Side-chain changes in a minibinder against a bacterial lysine-specific metallo-endopeptidase domain

The target was a bacterial protein containing a lysine-specific metallo-endopeptidase domain, and the binder was a 71-residue minibinder. All structures and binding outcomes were computed, not measured, and may be mistaken.

Target sequence: MNKLILLFTMSLLFSTSAFSARNIKHCGSNAESTMKDALRFLDNNINTIINNTGDLKNGEKKRLKNKLANINFKCMDHKQVCKKKATRGGKSRHLFNAAVVICYNNIRTLLQDDAFCTLADVLIHEAGHAAGVKKDWGHNNGPNNDKVYRLGYAAADLCRTKSLDRAIRLNTNN

Starting binder sequence: MSDGWDFESTKELIKQGVKVLKRNDPDITIKEAFKKLEKWVKESLKKGYITKKMADSLLKQLKKVQKEYES

Predicted structure:
Amino acid sequence: MNKLILLFTMSLLFSTSAFSARNIKHCGSNAESTMKDALRFLDNNINTIINNTGDLKNGEKKRLKNKLANINFKCMDHKQVCKKKATRGGKSRHLFNAAVVICYNNIRTLLQDDAFCTLADVLIHEAGHAAGVKKDWGHNNGPNNDKVYRLGYAAADLCRTKSLDRAIRLNTNN
Amino acid sequence: MSDGWDFESTKELIKQGVKVLKRNDPDITIKEAFKKLEKWVKESLKKGYITKKMADSLLKQLKKVQKEYES
């Protein structure tokens, strides 16, 4: 085996290790546990969600899977990014390797009975932005009908079909 | 470019809340659904999950959107 093949193999192994290293910051223990369950749901069903979305190109599918597995998430519920808009569930930032913002308290305020499936939507939606999943034009050209929103809708619909529409309980955690 | 997951408006967020409640209880009336949404906003405010400004805005919009459903 030549040195180029060995270096390529080592790079693939390192990337695989990075999949297990994604972080969830500043969410508190109960919210972190719920976030991990939502990410596990997404990981286990990613191919079905992609197929149900439709119109993803092969490059987009590959980048989405990589980003979802590698991206870091941060709850910023006490920061202006979340506090200025009750309608915001999450935000991707432009910076390379920047953590995706999650507005966990906003998600659980008006969508309490569906908060888990809405969280799955937000997570894959923001991973889609980070992966460069492109907007497309359809008959309904509103911002909430683009491909990244449809990706989230596909995840939430599958989540609900599996009867995972559980309320995130407001309890004693942070 | 900064991208986010947002409802287009508070009205659309409220409509989704109603949809969720109707899915979980198909016989729920509009009055019952909006009472539950109001309760959830007040509960979140009490626990400090949202600010008073956010809660007041949501409660005001809940009344407006309820009138649209009941028209």

The site comprised a groove and an adjoining surface. The groove was lined by the target's G89–S92 strand and the helix bearing D121, V122, H125 and E126, with K85, R88 and Y149 nearby. The adjoining surface included A86, T87 and T109–D114. The binder laid a short N-terminal strand in the groove and set three helices against that surface. Each round altered the best design so far, called the baseline.

Round 1 evaluated L58F, in the binder's third helix, and this variant was predicted to bind far more weakly than the baseline. Leucine had rested on target A86. Phenylalanine kept that contact and reached L110, but binder V41 lost L110 and binder R23 lost its packing against R160. The ring may have crowded the helices, offsetting the added hydrophobic contact.

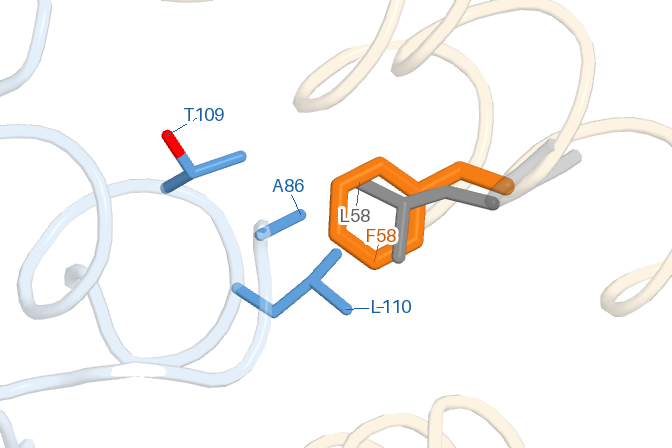
L58F with target A86, T109 and L110; in the close-ups, old side chains are gray, new ones orange and target residues blue. Each close-up shows one of several predicted models, with close polar atoms joined by dashes; some don't hold up in repeat predictions, and the text doesn't count them.

In round 2, L13F yielded a binder expected to grip the target far less firmly. L13, in the first helix, had nestled against target T87, L110 and L111. The variant could not be placed reliably on the target, so its contacts were unknown. A rigid ring plausibly did not fit the space that leucine filled.

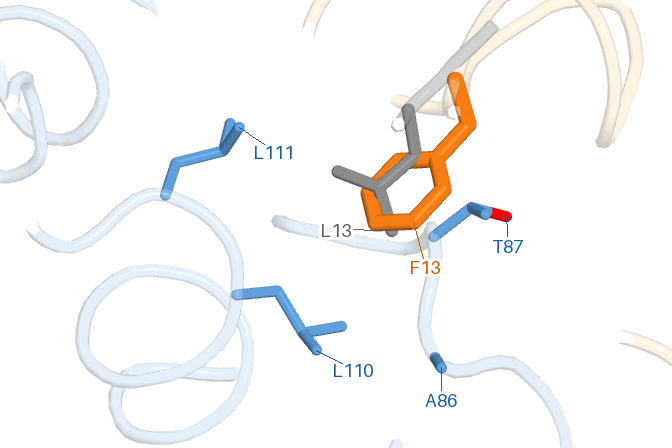
L13F with target A86, T87, L110 and L111.

Round 3 tested M1W, which was judged probably a worse binder. The terminal methionine had lain against target H94 and hydrogen-bonded to it through the backbone. Tryptophan only grazed K91 and S92. Binder N24 gained a hydrogen bond to D113, which apparently did not compensate.

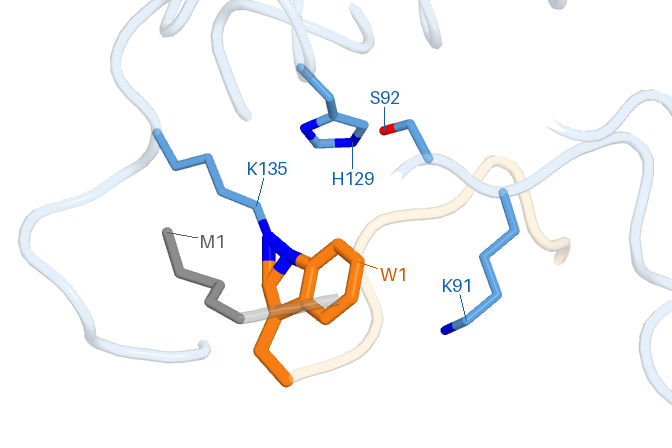
M1W with target K91, S92, H129 and K135, the old binder laid onto the new pose.

In the model for round 4, W40K appeared to leave the binder much worse at binding. From the second helix, tryptophan had covered target L110, Q112 and D113. Lysine touched and hydrogen-bonded to Q112 alone. In this setting, the broad ring contact seemed to have been lost without adequate replacement.

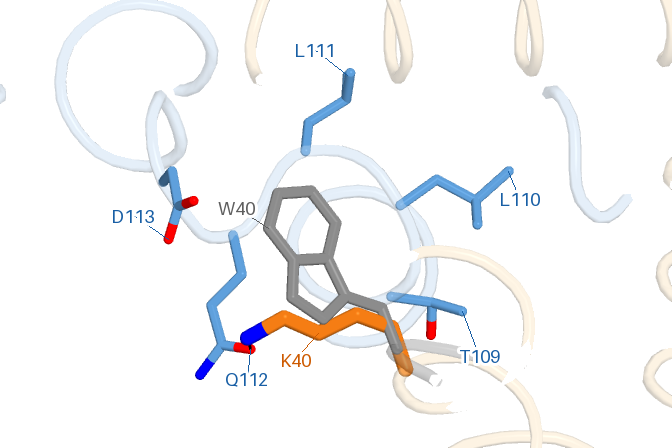
W40K with target T109, L110, L111, Q112 and D113.

Round 5 evaluated Y49L, in the loop after the second helix, and predicted binding was weaker than the baseline's. Like tyrosine, leucine lay against target N105 and R108, and it added a backbone hydrogen bond to N105. The contacts did not explain the decline, although an aromatic ring with a hydroxyl generally suits such polar neighbors.

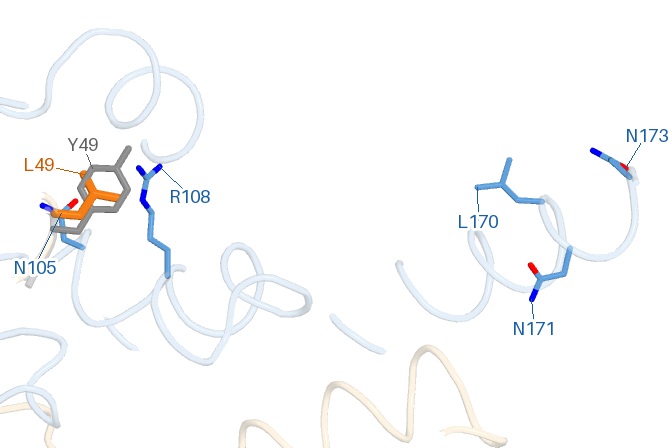
Y49L with target N105, R108, L170, N171 and N173.

In round 6, S9D, G17A and W40R together yielded a binder predicted to grip more firmly, and it became the baseline. Loop position 9 only brushed target T87, before and after. In the first helix, alanine turned a glancing approach to L110 into close contact, and it also generally stabilizes helices better than glycine. R40 gave up the ring's contact with L110, kept Q112 and formed a salt bridge with D113. No single change could be credited.

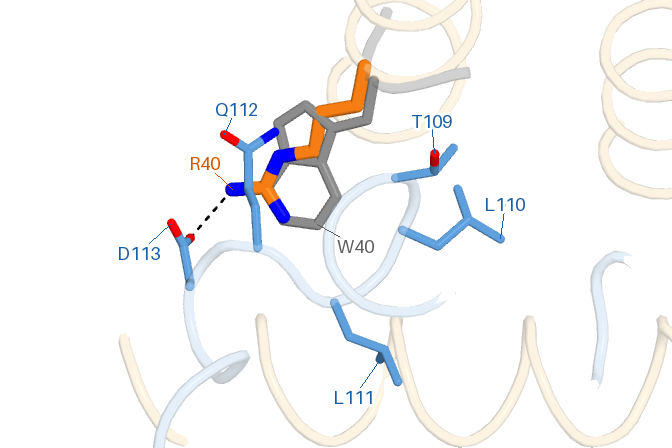
W40R with target T109, L110, L111, Q112 and D113.

Round 7 tested R40K, probably a neutral change for binding, and arginine was retained. Lysine lost the contact with target Q112 but preserved the salt bridge to D113, suggesting that either positive side chain could serve here. This variant differed from that of round 4 only by S9D and G17A, so one or both accounted for its much better showing, perhaps by letting lysine reach D113.

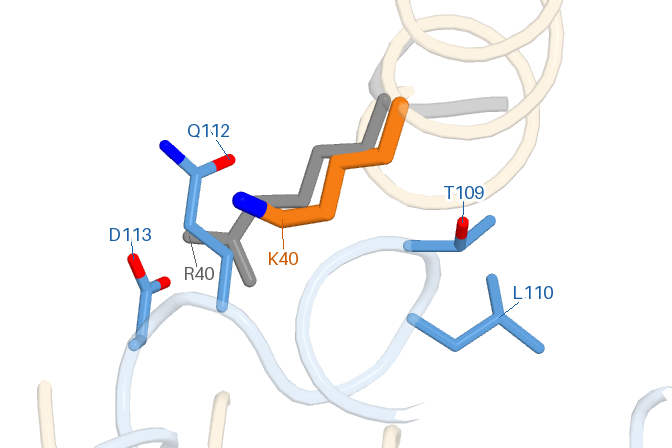
R40K with target T109, L110, Q112 and D113.

In the model for round 8, G4F, D6N and F7W, in and just after the binder's strand, appeared to worsen binding. G4 had sat lightly in the groove near target H125 and E126, whereas phenylalanine leaned on R88 and K91. Neutral N6 lost the salt bridges to K85 and R88. W7 kept the backbone pairing with T87 and the contacts with T87 and L111, and binder E8 gained P143. The lost charge was a plausible cause, but was not isolated.

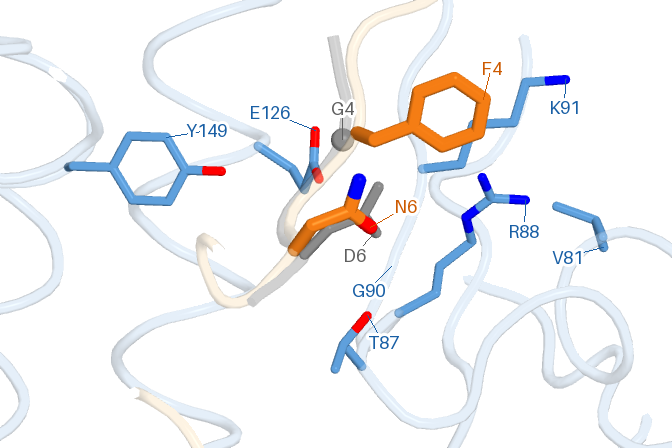
G4F and D6N with target V81, T87, R88, G90, K91, E126 and Y149.

Round 9 evaluated M54F, in the third helix, and the variant was predicted to bind far more weakly. Methionine had touched target K83 and A86. Phenylalanine added K84, and binder D6 moved against K85, but L58 came away from A86. The stiffer side chain may have propped the helix off the surface.

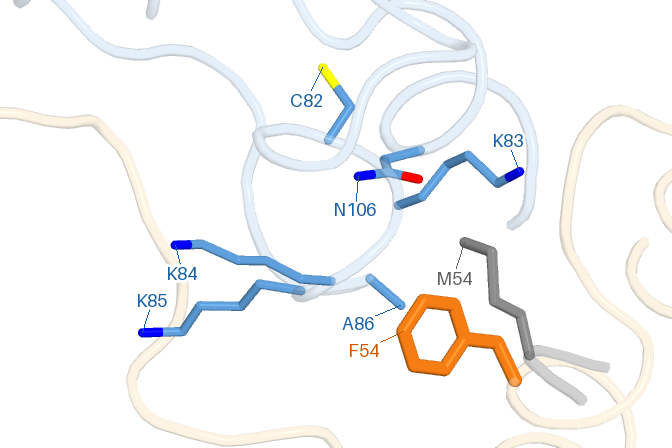
M54F with target C82, K83, K84, K85, A86 and N106.

In round 10, W5F yielded a binder with a far looser computed grip. Tryptophan had filled the groove against target G89, T118, D121, V122 and H125, and had hydrogen-bonded to D121. Phenylalanine kept the backbone bonds to G89, G90 and E126 and gained Y149, but lost the D121 bond and the packing against G89 and T118. The pocket seemed to need the indole's size, its NH donor or both.

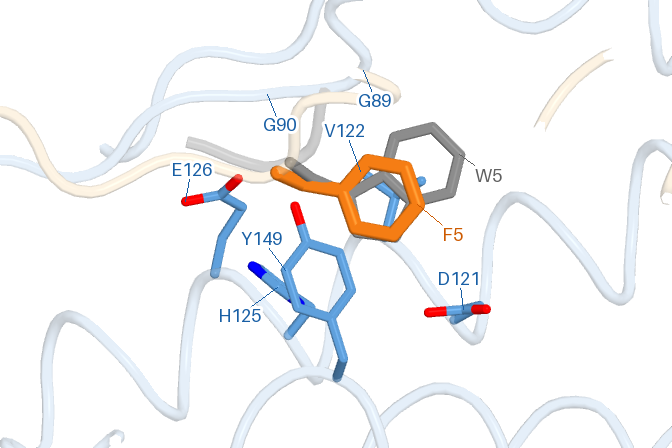
W5F with target G89, G90, D121, V122, H125, E126 and Y149.

Round 11 combined D6L, F7L and Q16N, giving what was probably a much worse binder. L6 touched target K85, T87 and R88 and made a backbone hydrogen bond to Y149, but could form no salt bridges. L7 retained a backbone bond to T87 while losing the ring's contacts with T87 and L111. In the first helix, the shorter N16 scarcely reached L111, which glutamine had covered. Binder W5 gained R88, but the losses of charge and hydrophobic cover presumably dominated.

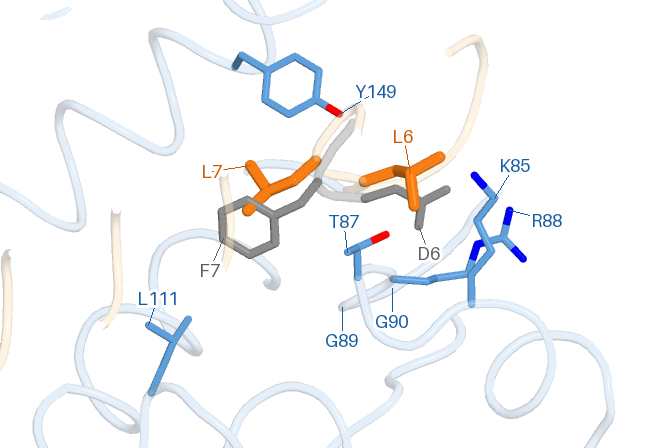
D6L and F7L with target K85, T87, R88, G89, G90, L111 and Y149.

In the model for round 12, F7L, E8L and L37W appeared to leave binding much worse. L7 kept its backbone pairing and target L111 but no longer rested on T87, which previously unengaged position 8 now touched. W37, in the second helix, met L110 as leucine had. The binder shifted: D6 gained T87 but lost its R88 salt bridge, and L13 left T87 and L110. That displacement probably mattered, though its source was unresolved.

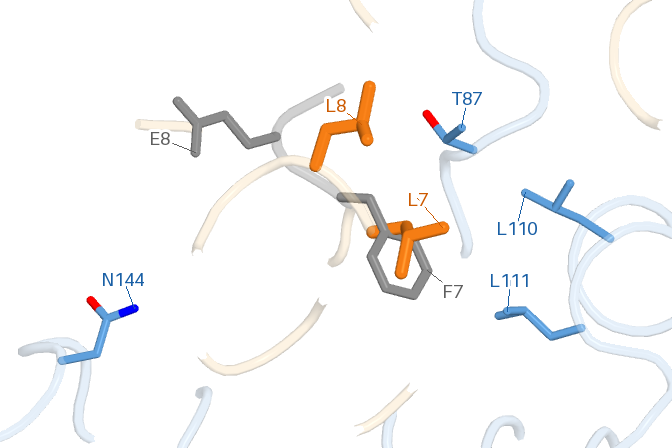
F7L and E8L with target T87, L110, L111 and N144.

Round 13 evaluated S2V, Q16D and I50A, and predicted binding was far weaker than the baseline's. V2 made closer contact with target K91 than serine had. D16 largely withdrew from L111, and loop residue A50 lost isoleucine's faint contact with T109. These modest differences did not fully explain the drop. Aspartate may have disfavored the helix, and alanine may have weakened the binder's own core.

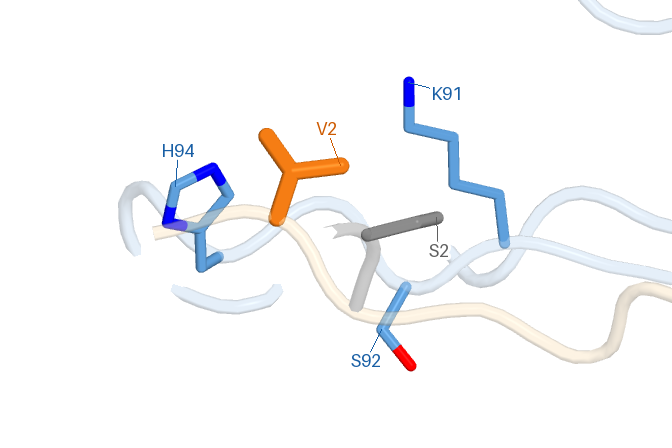
S2V with target K91, S92 and H94, the old binder laid onto the new pose.

In round 14, L13I, L21I and L58A yielded a binder expected to hold the target far less firmly. I13 kept target L110 and L111 but lost T87, position 21 remained marginal to D113, and A58 no longer reached A86. Binder F7 lost its T87 backbone pairing and its L111 contact, A17 left L110, and R23 approached the like-charged R166. Altered shape at position 13 and lost bulk at 58 may both have loosened the fit.

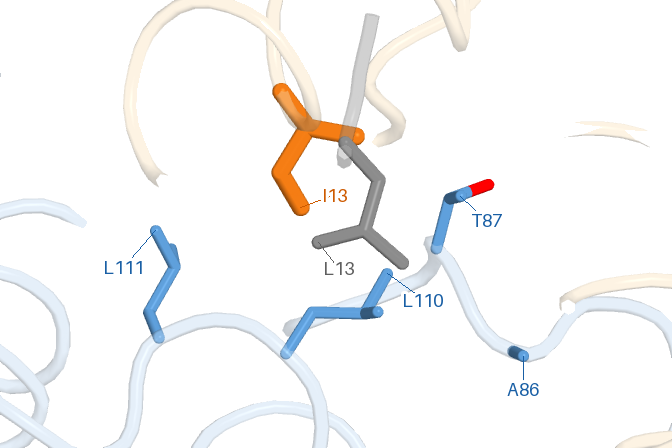
L13I with target A86, T87, L110 and L111.

Round 15 tested W5P, D9T and L13W, and the result was probably a much worse binder. No dependable bound structure emerged. Proline lacks both the indole that had filled the groove and the backbone NH used in strand pairing. Tryptophan put a large ring where L13 had met target T87, L110 and L111, while D9 had only skimmed T87. Either W5P or L13W could plausibly have disrupted the interface.

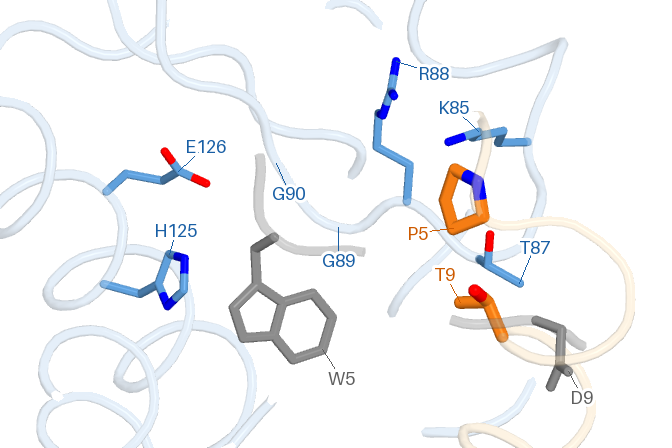
W5P and D9T with target K85, T87, R88, G89, G90, H125 and E126, the variant laid onto the earlier design's pose.

In the model for round 16, D6E appeared to leave the binder better at binding, and it was carried forward. Glutamate preserved the salt bridges to target K85 and R88 and the close contact with R88. Its backbone now hydrogen-bonded to N144 and Y149, and neighboring W5 gained Y149. The extra methylene may have let the strand settle while the charges stayed paired.

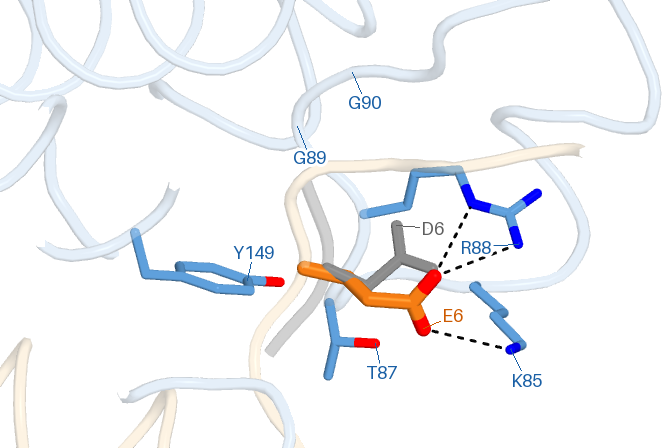
D6E with target K85, T87, R88, G89, G90 and Y149.

Round 17 evaluated D9Q, S44L and T51Y, and this variant was predicted to bind far more weakly. Position 9 stayed peripheral to target T87, and loop position 51 touched K83 with either side chain. In the second helix, L44 still met T109 but could not make serine's hydrogen bond. Binder S2 and G4 lost hydrogen bonds to K91 and H125, and R40 lost L170. Added bulk may have unseated the binder, although no change was isolated.

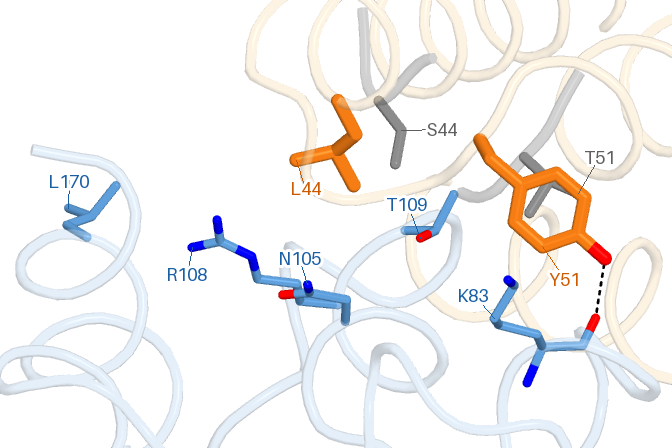
S44L and T51Y with target K83, N105, R108, T109 and L170.

The best design was that of round 16, carrying D6E, S9D, G17A and W40R. Its interface was modelled with confidence, and it was predicted to bind far better than the starting design.

Final binder sequence: MSDGWEFEDTKELIKQAVKVLKRNDPDITIKEAFKKLEKRVKESLKKGYITKKMADSLLKQLKKVQKEYES

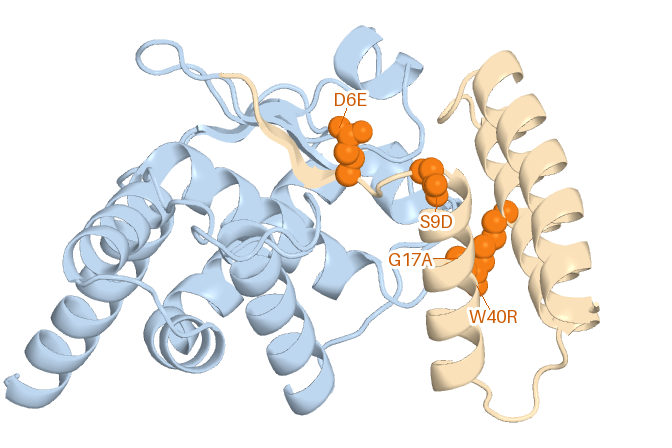
The final complex, with the target pale blue, the binder pale orange and side chains that differ from the start as orange spheres.

In the groove, the predictions favored a binder strand paired with the target's backbone, with tryptophan at position 5 reaching T118 and bonding to D121. Position 6 did best with a negative charge facing target K85 and R88, glutamate ahead of aspartate. Methionine was preferred to tryptophan at position 1. Keeping G4 and an aromatic ring at 7 was also favored, on less direct evidence from combined changes.

On the adjoining surface, the predictions favored nonpolar side chains of moderate size: binder L13 against target T87, L110 and L111, and binder M54 and L58 against A86. Arginine or lysine at position 40 paired with target D113 when D9 and A17 were present. Tyrosine suited position 49, beside target N105 and R108, while Q16 over L111 and S44 bonded to T109 were supported only by combined changes. The predictions argued against phenylalanine at 5, 13, 54 or 58, against lysine at 40 without the accompanying changes, and, more tentatively, against removing the charge at 6.